# Fitting a minibinder to Abitram, substitution by substitution

A lone tryptophan stands on a helix in this site on Abitram, a protein from Umbelopsis. The rest of the site mixes aromatic, aliphatic and polar residues drawn from helices, strands and loops. The binder is a 70-residue minibinder.

Target sequence: MDQLLDKEVLSKSAAVEELYDLDHWAKETAHWNQGIDIFLSRYFTIHYEPASHVYIRQPPNKLCILGLSKEHAAVKSTGNISCKFFYESKTKGQKVKPNTVICEVTVDDQTYPILATVYGEVAEVNPRLLEDPNLIRTHALDEGFLAIIRPKEEDSSKQLKGLVDQNEYDAIINQK

Starting binder: SEEEEEKEFLLKFLEDTIEKIEKKLSKIDPEIALEIIEKLIDFVAKEAKDYSFISIIFKAARLYVSISSQ

Here is the predicted structure of the unmutated complex.
Amino acid sequence: MDQLLDKEVLSKSAAVEELYDLDHWAKETAHWNQGIDIFLSRYFTIHYEPASHVYIRQPPNKLCILGLSKEHAAVKSTGNISCKFFYESKTKGQKVKPNTVICEVTVDDQTYPILATVYGEVAEVNPRLLEDPNLIRTHALDEGFLAIIRPKEEDSSKQLKGLVDQNEYDAIINQK
Amino acid sequence: SEEEEEKEFLLKFLEDTIEKIEKKLSKIDPEIALEIIEKLIDFVAKEAKDYSFISIIFKAARLYVSISSQ
């Protein structure tokens, strides 16, 4: 029996975007976005700076993957989004402090400075954001991350001091 | 360098594997597809050093959730 959804066929044209934009498929796939964070929690920890809505996601090797939570104004926005990095990938072990601005995210006329949030060394910035900055909004918690920071301290309790886990973050943002 | 050539070969192998799972294996045997994705992510997550490997993990994770939701 032929399958109704062959992703190879769907990727050949703009039909992929139309198919995923259809009300039928939006309803059928709504739970997919909710599930990826649960799955990723098997392999990554995630912590938040609750005032700035910056997250730090860590794989087992304790790299600090920095991005914006869904509560960040830029992620909630619908305007034209772009990103400007102040550090070049691959050529720098640039030292940063929590208040060091590593990039600016711009939506239309509004610019949001993004802080490193942790001590460390910028290892790389996300090169896909040069070509597809919309990932910052559409894939905020995964492929739309902003930068990778090499940690100053391997002990996560020390490296991430002052950041909150998912449960505490949810409690904070629900208090308004 | 020799290290960079090995990295690019591994990245291409991982990307090709994800594509084969997405296009074929997930439709034929989704349970085995999920098992392979888990092993792939477990392997790569321990060695993830830069964007290229992190990106593969996120792509694989998204595929895992898509398959497991069917």
């Amino acid at each position: 029996m032929d399958q109704l959804l062959d992703k190879e066929v769907l990727s050949k044209s703009a039909a992929v975007e139309e198919l995923y934009d259809l009300d039928h498929w939006a309803k059928e796939t709504a739970h997919w976005n909710q599930g990826i964070d649960i799955f990723l929690s098997r392999y990554f920890t995630i912590h938040y700076e609750p005032a700035s809505h910056v997250y730090i996601r860590q794989p087992p090797n304790k790299l600090c993957i920095l991005g914006l939570s869904k509560e960040h104004a830029a992620v909630k926005s619908t305007g034209n989004i772009s990103c400007k990095f102040f550090y070049e990938s691959k050529t720098k072990g640039q030292k940063v402090k929590p208040n060091t601005v590593i990039c600016e995210v711009t939506v239309d006329d509004q610019t949001y400075p993004i802080l490193a949030t942790v001590y460390g060394e910028v290892a790389e910035v996300n090169p896909r954001l040069l070509e597809d900055p919309n990932l910052i909004r559409t894939h905020a918690l995964d492929e739309g991350f902003l930068a990778i920071i090499r940690p100053k301290e391997e002990d996560s309790s020390k490296q991430l001091k002052g950041l909150v886990d998912q449960n505490e973050y949810d409690a904070i943002i629900n208090q308004k | 360098s020799e290290e960079e050539e090995e990295k690019e070969f591994l990245l291409k192998f991982l990307e090709d594997t994800i594509e084969k799972i997405e296009k074929k294996l997930s439709k034929i045997d989704p349970e085995i597809a999920l098992e392979i994705i888990e092993k792939l992510i477990d392997f790569v997550a321990k060695e993830a050093k830069d964007y290229s490997f992190i990106s593969i993990i996120f792509k694989a994770a998204r595929l895992y959730v898509s398959i497991s939701s069917q």

All structures and binding outcomes here are computed predictions, not measurements. Each step alters the incumbent, the best design so far, and is judged against it. Substitutions are always in the binder, which begins without a reliably modelled position on the target.

## Step 1: Tyr51→Arg

Tyr51 lies in the binder's third helix and has no contacts we can yet trust. In the arginine variant, predicted binding is weaker than in the incumbent. Neither design docks convincingly, so contacts cannot explain the difference. Tyrosine stays.

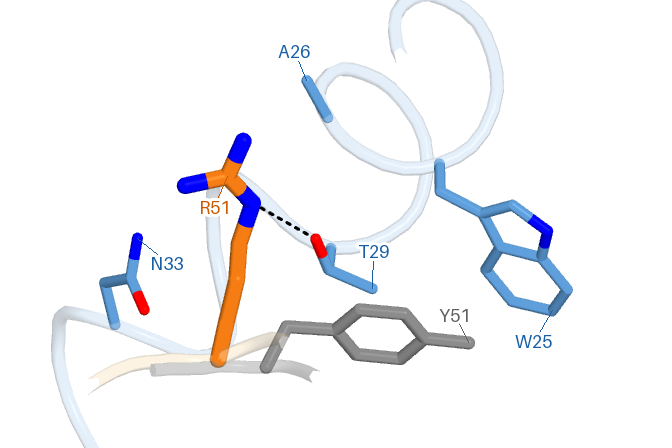
Tyr51→Arg near the target's Trp25, Ala26, Thr29 and Asn33, with the old side chain gray, the new one orange and target residues blue. Each close-up shows one of several predicted models, with close polar atoms joined by dashes; the text follows the consensus of the predictions, so the two can differ.

## Step 2: Phe58→Asn

Consider Phe58→Asn, in the same helix, where the partners are likewise unknown. It hurts predicted binding. The placement remains uncertain, though a small amide plausibly offers less surface to bury than an aromatic ring. Phenylalanine stays.

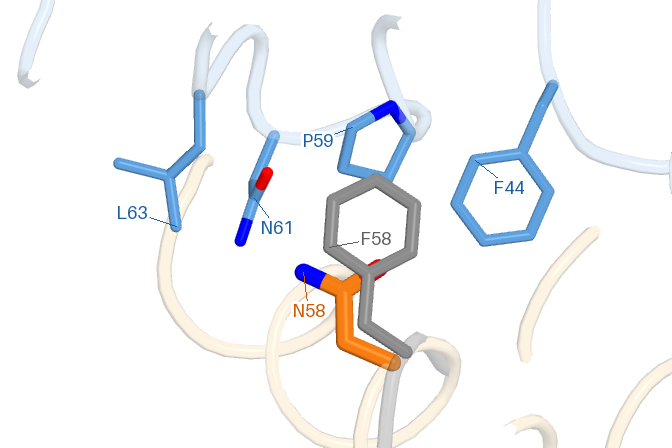
Phe58→Asn with the target's Phe44, Pro59, Asn61 and Leu63.

## Step 3: Ala45→Val

Ala45 sits in the second helix, also without dependable contacts. With valine here, predicted binding goes up, and the model now places the binder with confidence. Val45 rests against the target's Tyr43, Phe44 and Pro60. Its two extra methyl groups probably fill space among these rings that alanine leaves empty. This variant becomes the incumbent.

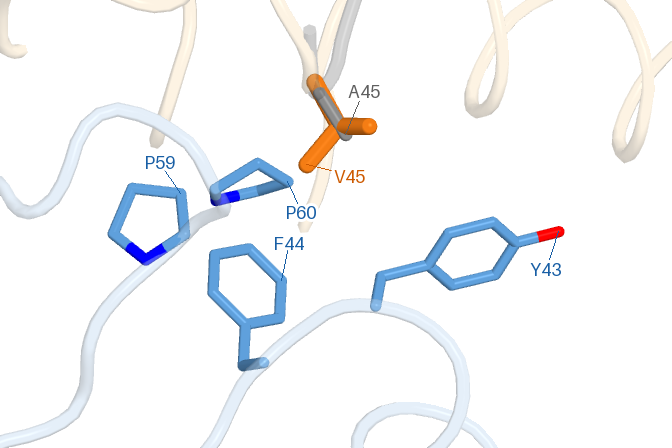
Ala45→Val with the target's Tyr43, Phe44, Pro59 and Pro60.

## Step 4: Lys46→Gln + Phe58→Asp

Lys46, in the second helix, has no lasting contact with the target. Phe58 nestles among the target's Leu40, Phe44, Arg57, Asp142, Glu143 and Phe145. The double variant is predicted to bind much more weakly than the incumbent, loses its defined placement and is dropped.

The two effects cannot be separated, but Asp58 is the likelier cause: it would put a negative charge into a partly oily pocket beside two acidic residues. The earlier asparagine result also fits a preference for a hydrophobic ring.

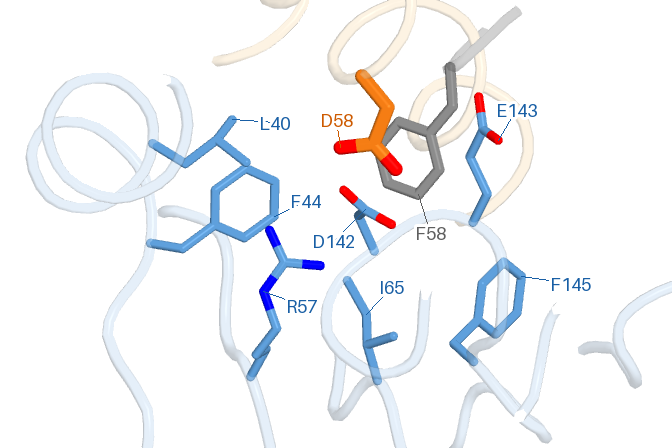
Phe58→Asp with the target's Leu40, Phe44, Arg57, Ile65, Asp142, Glu143 and Phe145.

## Step 5: Val45→Gln

Next is Val45→Gln, which replaces the side chain lying against the target's Tyr43, Phe44 and Pro60. It harms predicted binding, and the docking becomes uncertain again. Taken with alanine, this suggests that extra size is not enough and the patch prefers a compact nonpolar group. Valine stays.

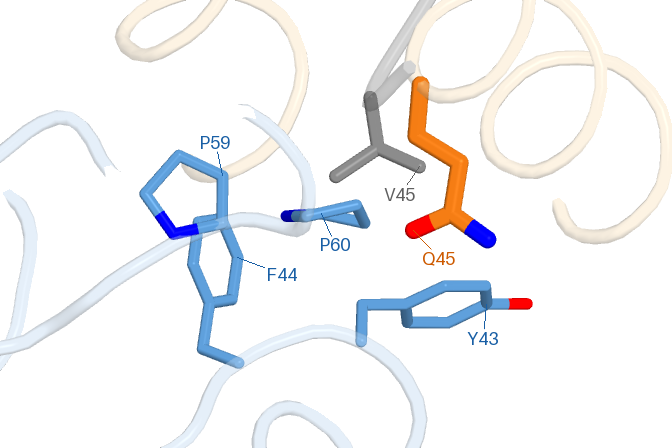
Val45→Gln with the target's Tyr43, Phe44, Pro59 and Pro60.

## Step 6: Ala61→Trp

Ala61, in the third helix, touches the target's Ile36, Phe39 and Leu40. With tryptophan, predicted binding falls sharply and no trustworthy arrangement emerges. Where a methyl group already reaches three target residues, an indole probably has no room. Alanine stays.

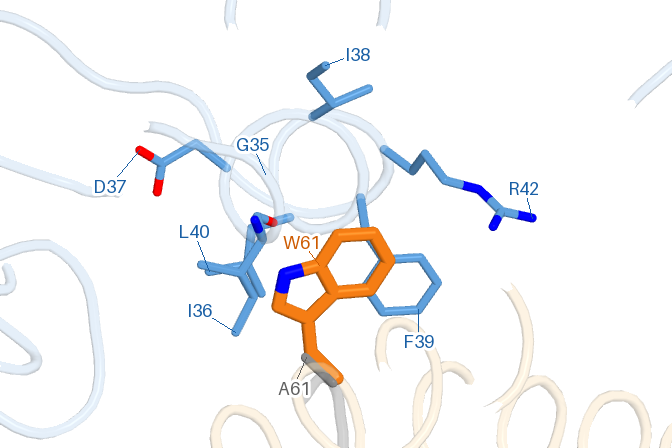
Ala61→Trp with the target's Gly35, Ile36, Phe39, Leu40 and their neighbours.

## Step 7: Ala48→Phe

Ala48, in the loop between the second and third helices, makes a backbone hydrogen bond to the target's Asn61. In the phenylalanine variant, predicted binding is about as strong as in the incumbent.

The new residue only grazes Asn61, and the binder shifts. Its Tyr51 leaves the target's Glu124 and Pro127 for Ala123 and Ile148, its Phe58 gains the target's Ile65, and its Asp50 moves away from the like-charged Glu124. Gains and losses appear to cancel, and the incumbent stands.

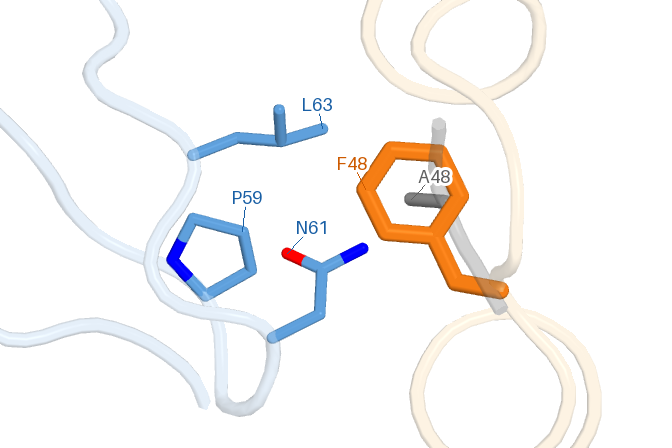
Ala48→Phe with the target's Pro59, Asn61 and Leu63.

## Step 8: Ala61→Tyr

Now take Ala61→Tyr, again facing the target's Ile36, Phe39 and Leu40. It badly hurts predicted binding and leaves the binder without a credible position. Two large aromatics give the same result, which points to crowding against the target helix. A hydrophobic surface does not always have space for a bigger partner, and alanine stays.

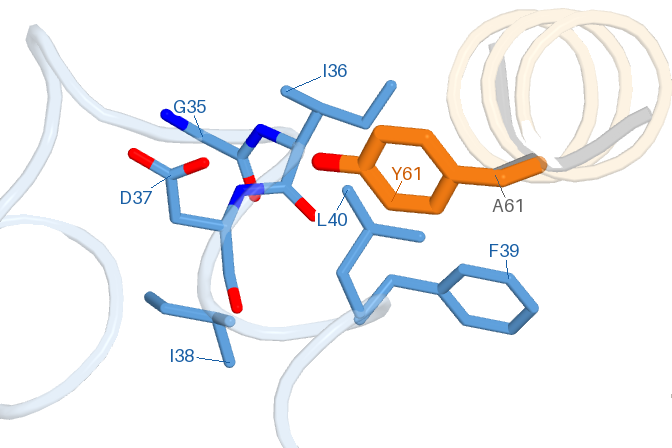
Ala61→Tyr with the target's Gly35, Ile36, Phe39, Leu40 and their neighbours.

## Step 9: Asp50→His + Ile54→Gln

The binder's loop residue Asp50 lies close to the target's Glu124, a pairing of like charges. Ile54, in the third helix, contacts the target's Ile65 and Phe145. With both replaced, predicted binding goes down and the docking is no longer reliable. A polar amide against those nonpolar residues may cost more than any relief from repulsion, though neither substitution is tested alone. Both are dropped.

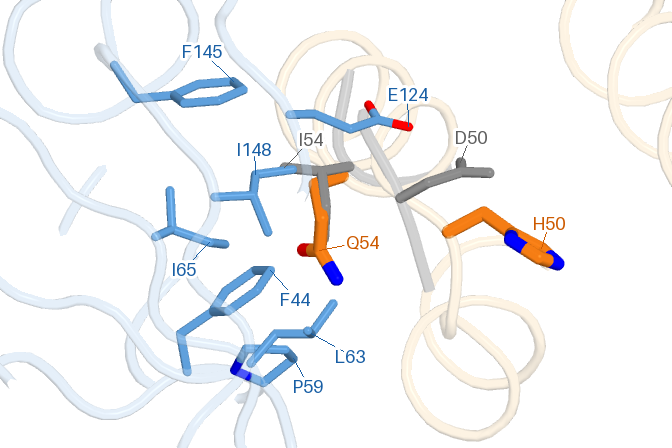
Asp50→His + Ile54→Gln with target residues including Leu63, Ile65, Glu124, Phe145 and Ile148.

## Step 10: Tyr64→Met

Tyr64, in the third helix, leans on the target's Phe39. In the methionine variant, predicted binding is weaker than in the incumbent, and the placement is uncertain. Methionine is hydrophobic too, so the flat, rigid ring may be what suits Phe39. Tyrosine stays.

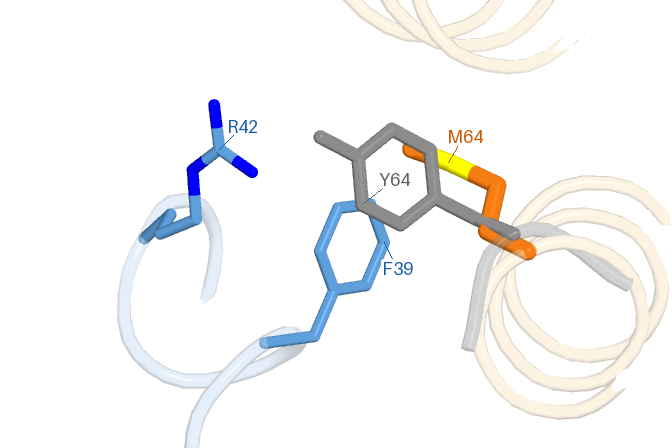
Tyr64→Met with the target's Phe39 and Arg42.

## Step 11: Lys20→Leu

Consider Lys20→Leu, in the first helix, where lysine makes no persistent target contact. It helps predicted binding. Leucine makes no such contact either, so the interface offers no explanation; an effect on the binder's own fold is one possibility. The variant becomes the incumbent.

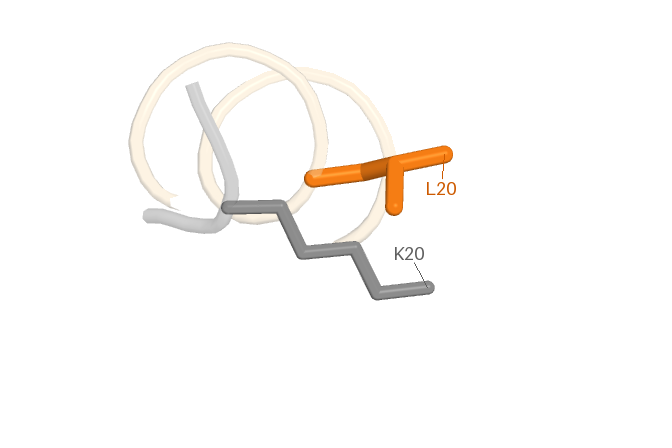
Lys20→Leu, with no target residue close enough to draw.

## Step 12: Asp50→Ser + Ser66→Lys

Asp50 still sits near the target's Glu124, while Ser66, in the third helix, has no regular partner on the target. With this pair, predicted binding drops.

Ser50 brushes the target's Glu124 and Ile148, and Lys66 finds no partner. The binder shifts, bringing its Glu38 and Tyr64 against the target's Trp32. These contacts do not account for the loss, but removing the like charge has now twice brought no net gain in a paired change. The incumbent stands.

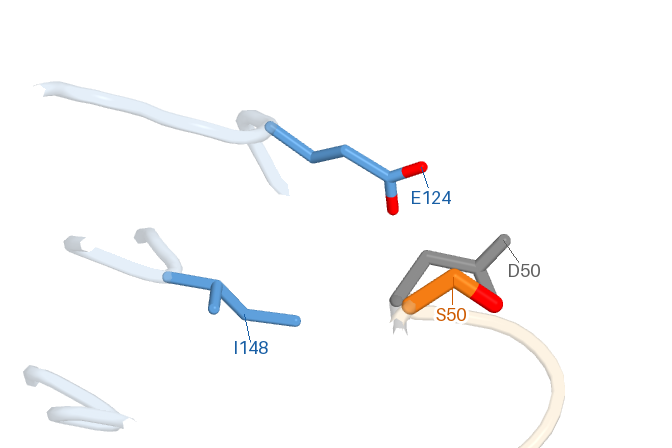
Asp50→Ser with the target's Glu124 and Ile148.

## Step 13: Asp42→Ser + Lys49→Asn

Asp42, in the second helix, only skims the target's Tyr43. Lys49, in the loop, makes glancing contact with the target's Asn61, Leu63 and Arg150. In the double variant, predicted binding is stronger than in the incumbent.

Ser42 remains marginal, while Asn49 forms a backbone hydrogen bond with Arg150. Elsewhere, the binder's Ile54, Arg62 and Val65 gain the target's Leu63, Asn33 and Trp32 respectively, Arg62 through a hydrogen bond. Removing a positive charge near Arg150 may let the binder settle closer, but the credit belongs to the pair. Both substitutions carry forward.

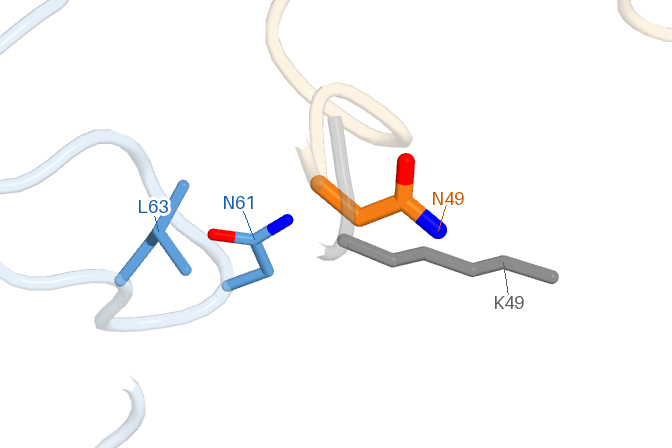
Lys49→Asn with the target's Asn61 and Leu63.

## Step 14: Glu35→Leu

Next comes Glu35→Leu, at a second-helix position with no sustained target contact. It leaves predicted binding about the same. Leucine also stays clear of the target, and although the binder's Val65 and Ser66 lose touch with the target's Trp32, there is no evident cost. Those edge contacts may contribute little. Glutamate stays.

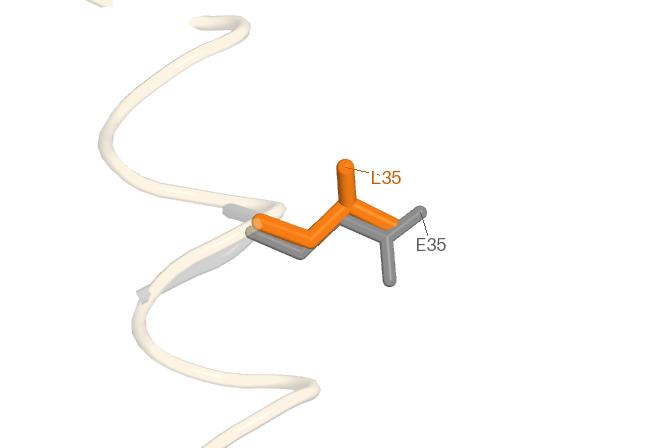
Glu35→Leu, with no target residue near enough to show.

## Step 15: Ala48→Glu + Tyr51→Phe

Ala48 makes its backbone hydrogen bond to the target's Asn61. Tyr51 has a backbone hydrogen bond with the target's Glu124 and lies against Pro127 and Phe145. With both substituted, predicted binding falls steeply.

Glu48 hardly reaches Asn61, and Phe51 rests on Glu124 and Ile148 without the hydrogen bond. The binder's Asn49 loses its bond to the target's Arg150, and Val45 loses the target's Phe44 and Pro59. A new salt bridge from the binder's Arg62 to the target's Glu143 does not compensate. The loop region seems to come loose, though neither substitution can be singled out. Both are dropped.

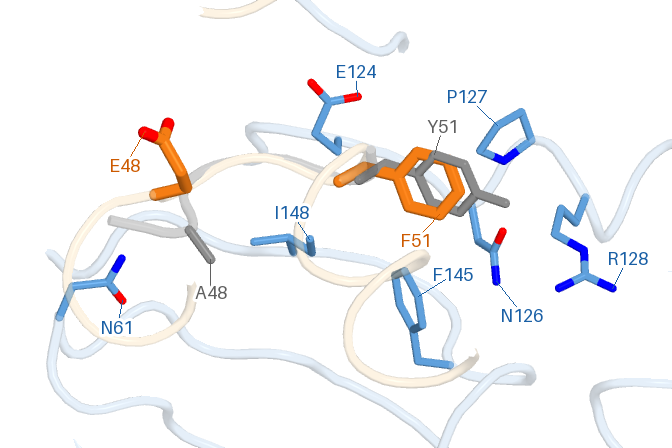
Ala48→Glu + Tyr51→Phe with target residues including Asn61, Glu124, Pro127, Phe145 and Ile148.

## The resulting design

The best design carries Lys20→Leu + Asp42→Ser + Ala45→Val + Lys49→Asn. It is predicted to bind far better than the start, with a confidently modelled interface.

Final binder: SEEEEEKEFLLKFLEDTIELIEKKLSKIDPEIALEIIEKLISFVVKEANDYSFISIIFKAARLYVSISSQ

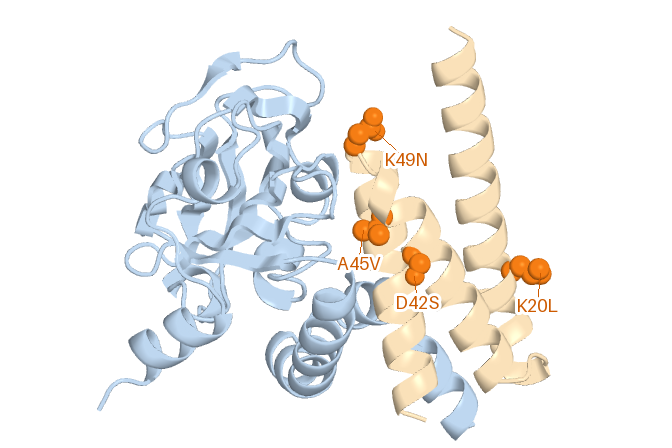
The whole final complex, with the target pale blue, the binder pale orange and side chains that differ from the start as orange spheres.

## What this target wants

The predictions favor a closely fitted hydrophobic face built from the binder's second and third helices. Binder position 45 suits a compact nonpolar residue, valine, against the target's Tyr43, Phe44, Pro59 and Pro60. Position 61 suits a small one, alanine, against Ile36, Phe39 and Leu40. Aromatic rings are favored at 58, beside the target's Leu40, Phe44 and Phe145, and at 64, against Phe39. Isoleucine at 54 covers the target's Leu63, Ile65, Phe145 and Ile148, though its value is never isolated.

Around this core, the favored design has backbone hydrogen bonds linking the binder's Ala48, Asn49 and Tyr51 to the target's Asn61, Arg150 and Glu124 respectively. Salt bridges join the binder's Glu38 to the target's Arg42 and the binder's Arg62 to the target's Asp142, though neither binder residue is varied.

The predictions argue against large aromatics at binder position 61, polar residues at 45 and 58 and possibly 54, and changes that loosen the loop and Val45 together. They also give no assurance that removing the like charge at Asp50 helps.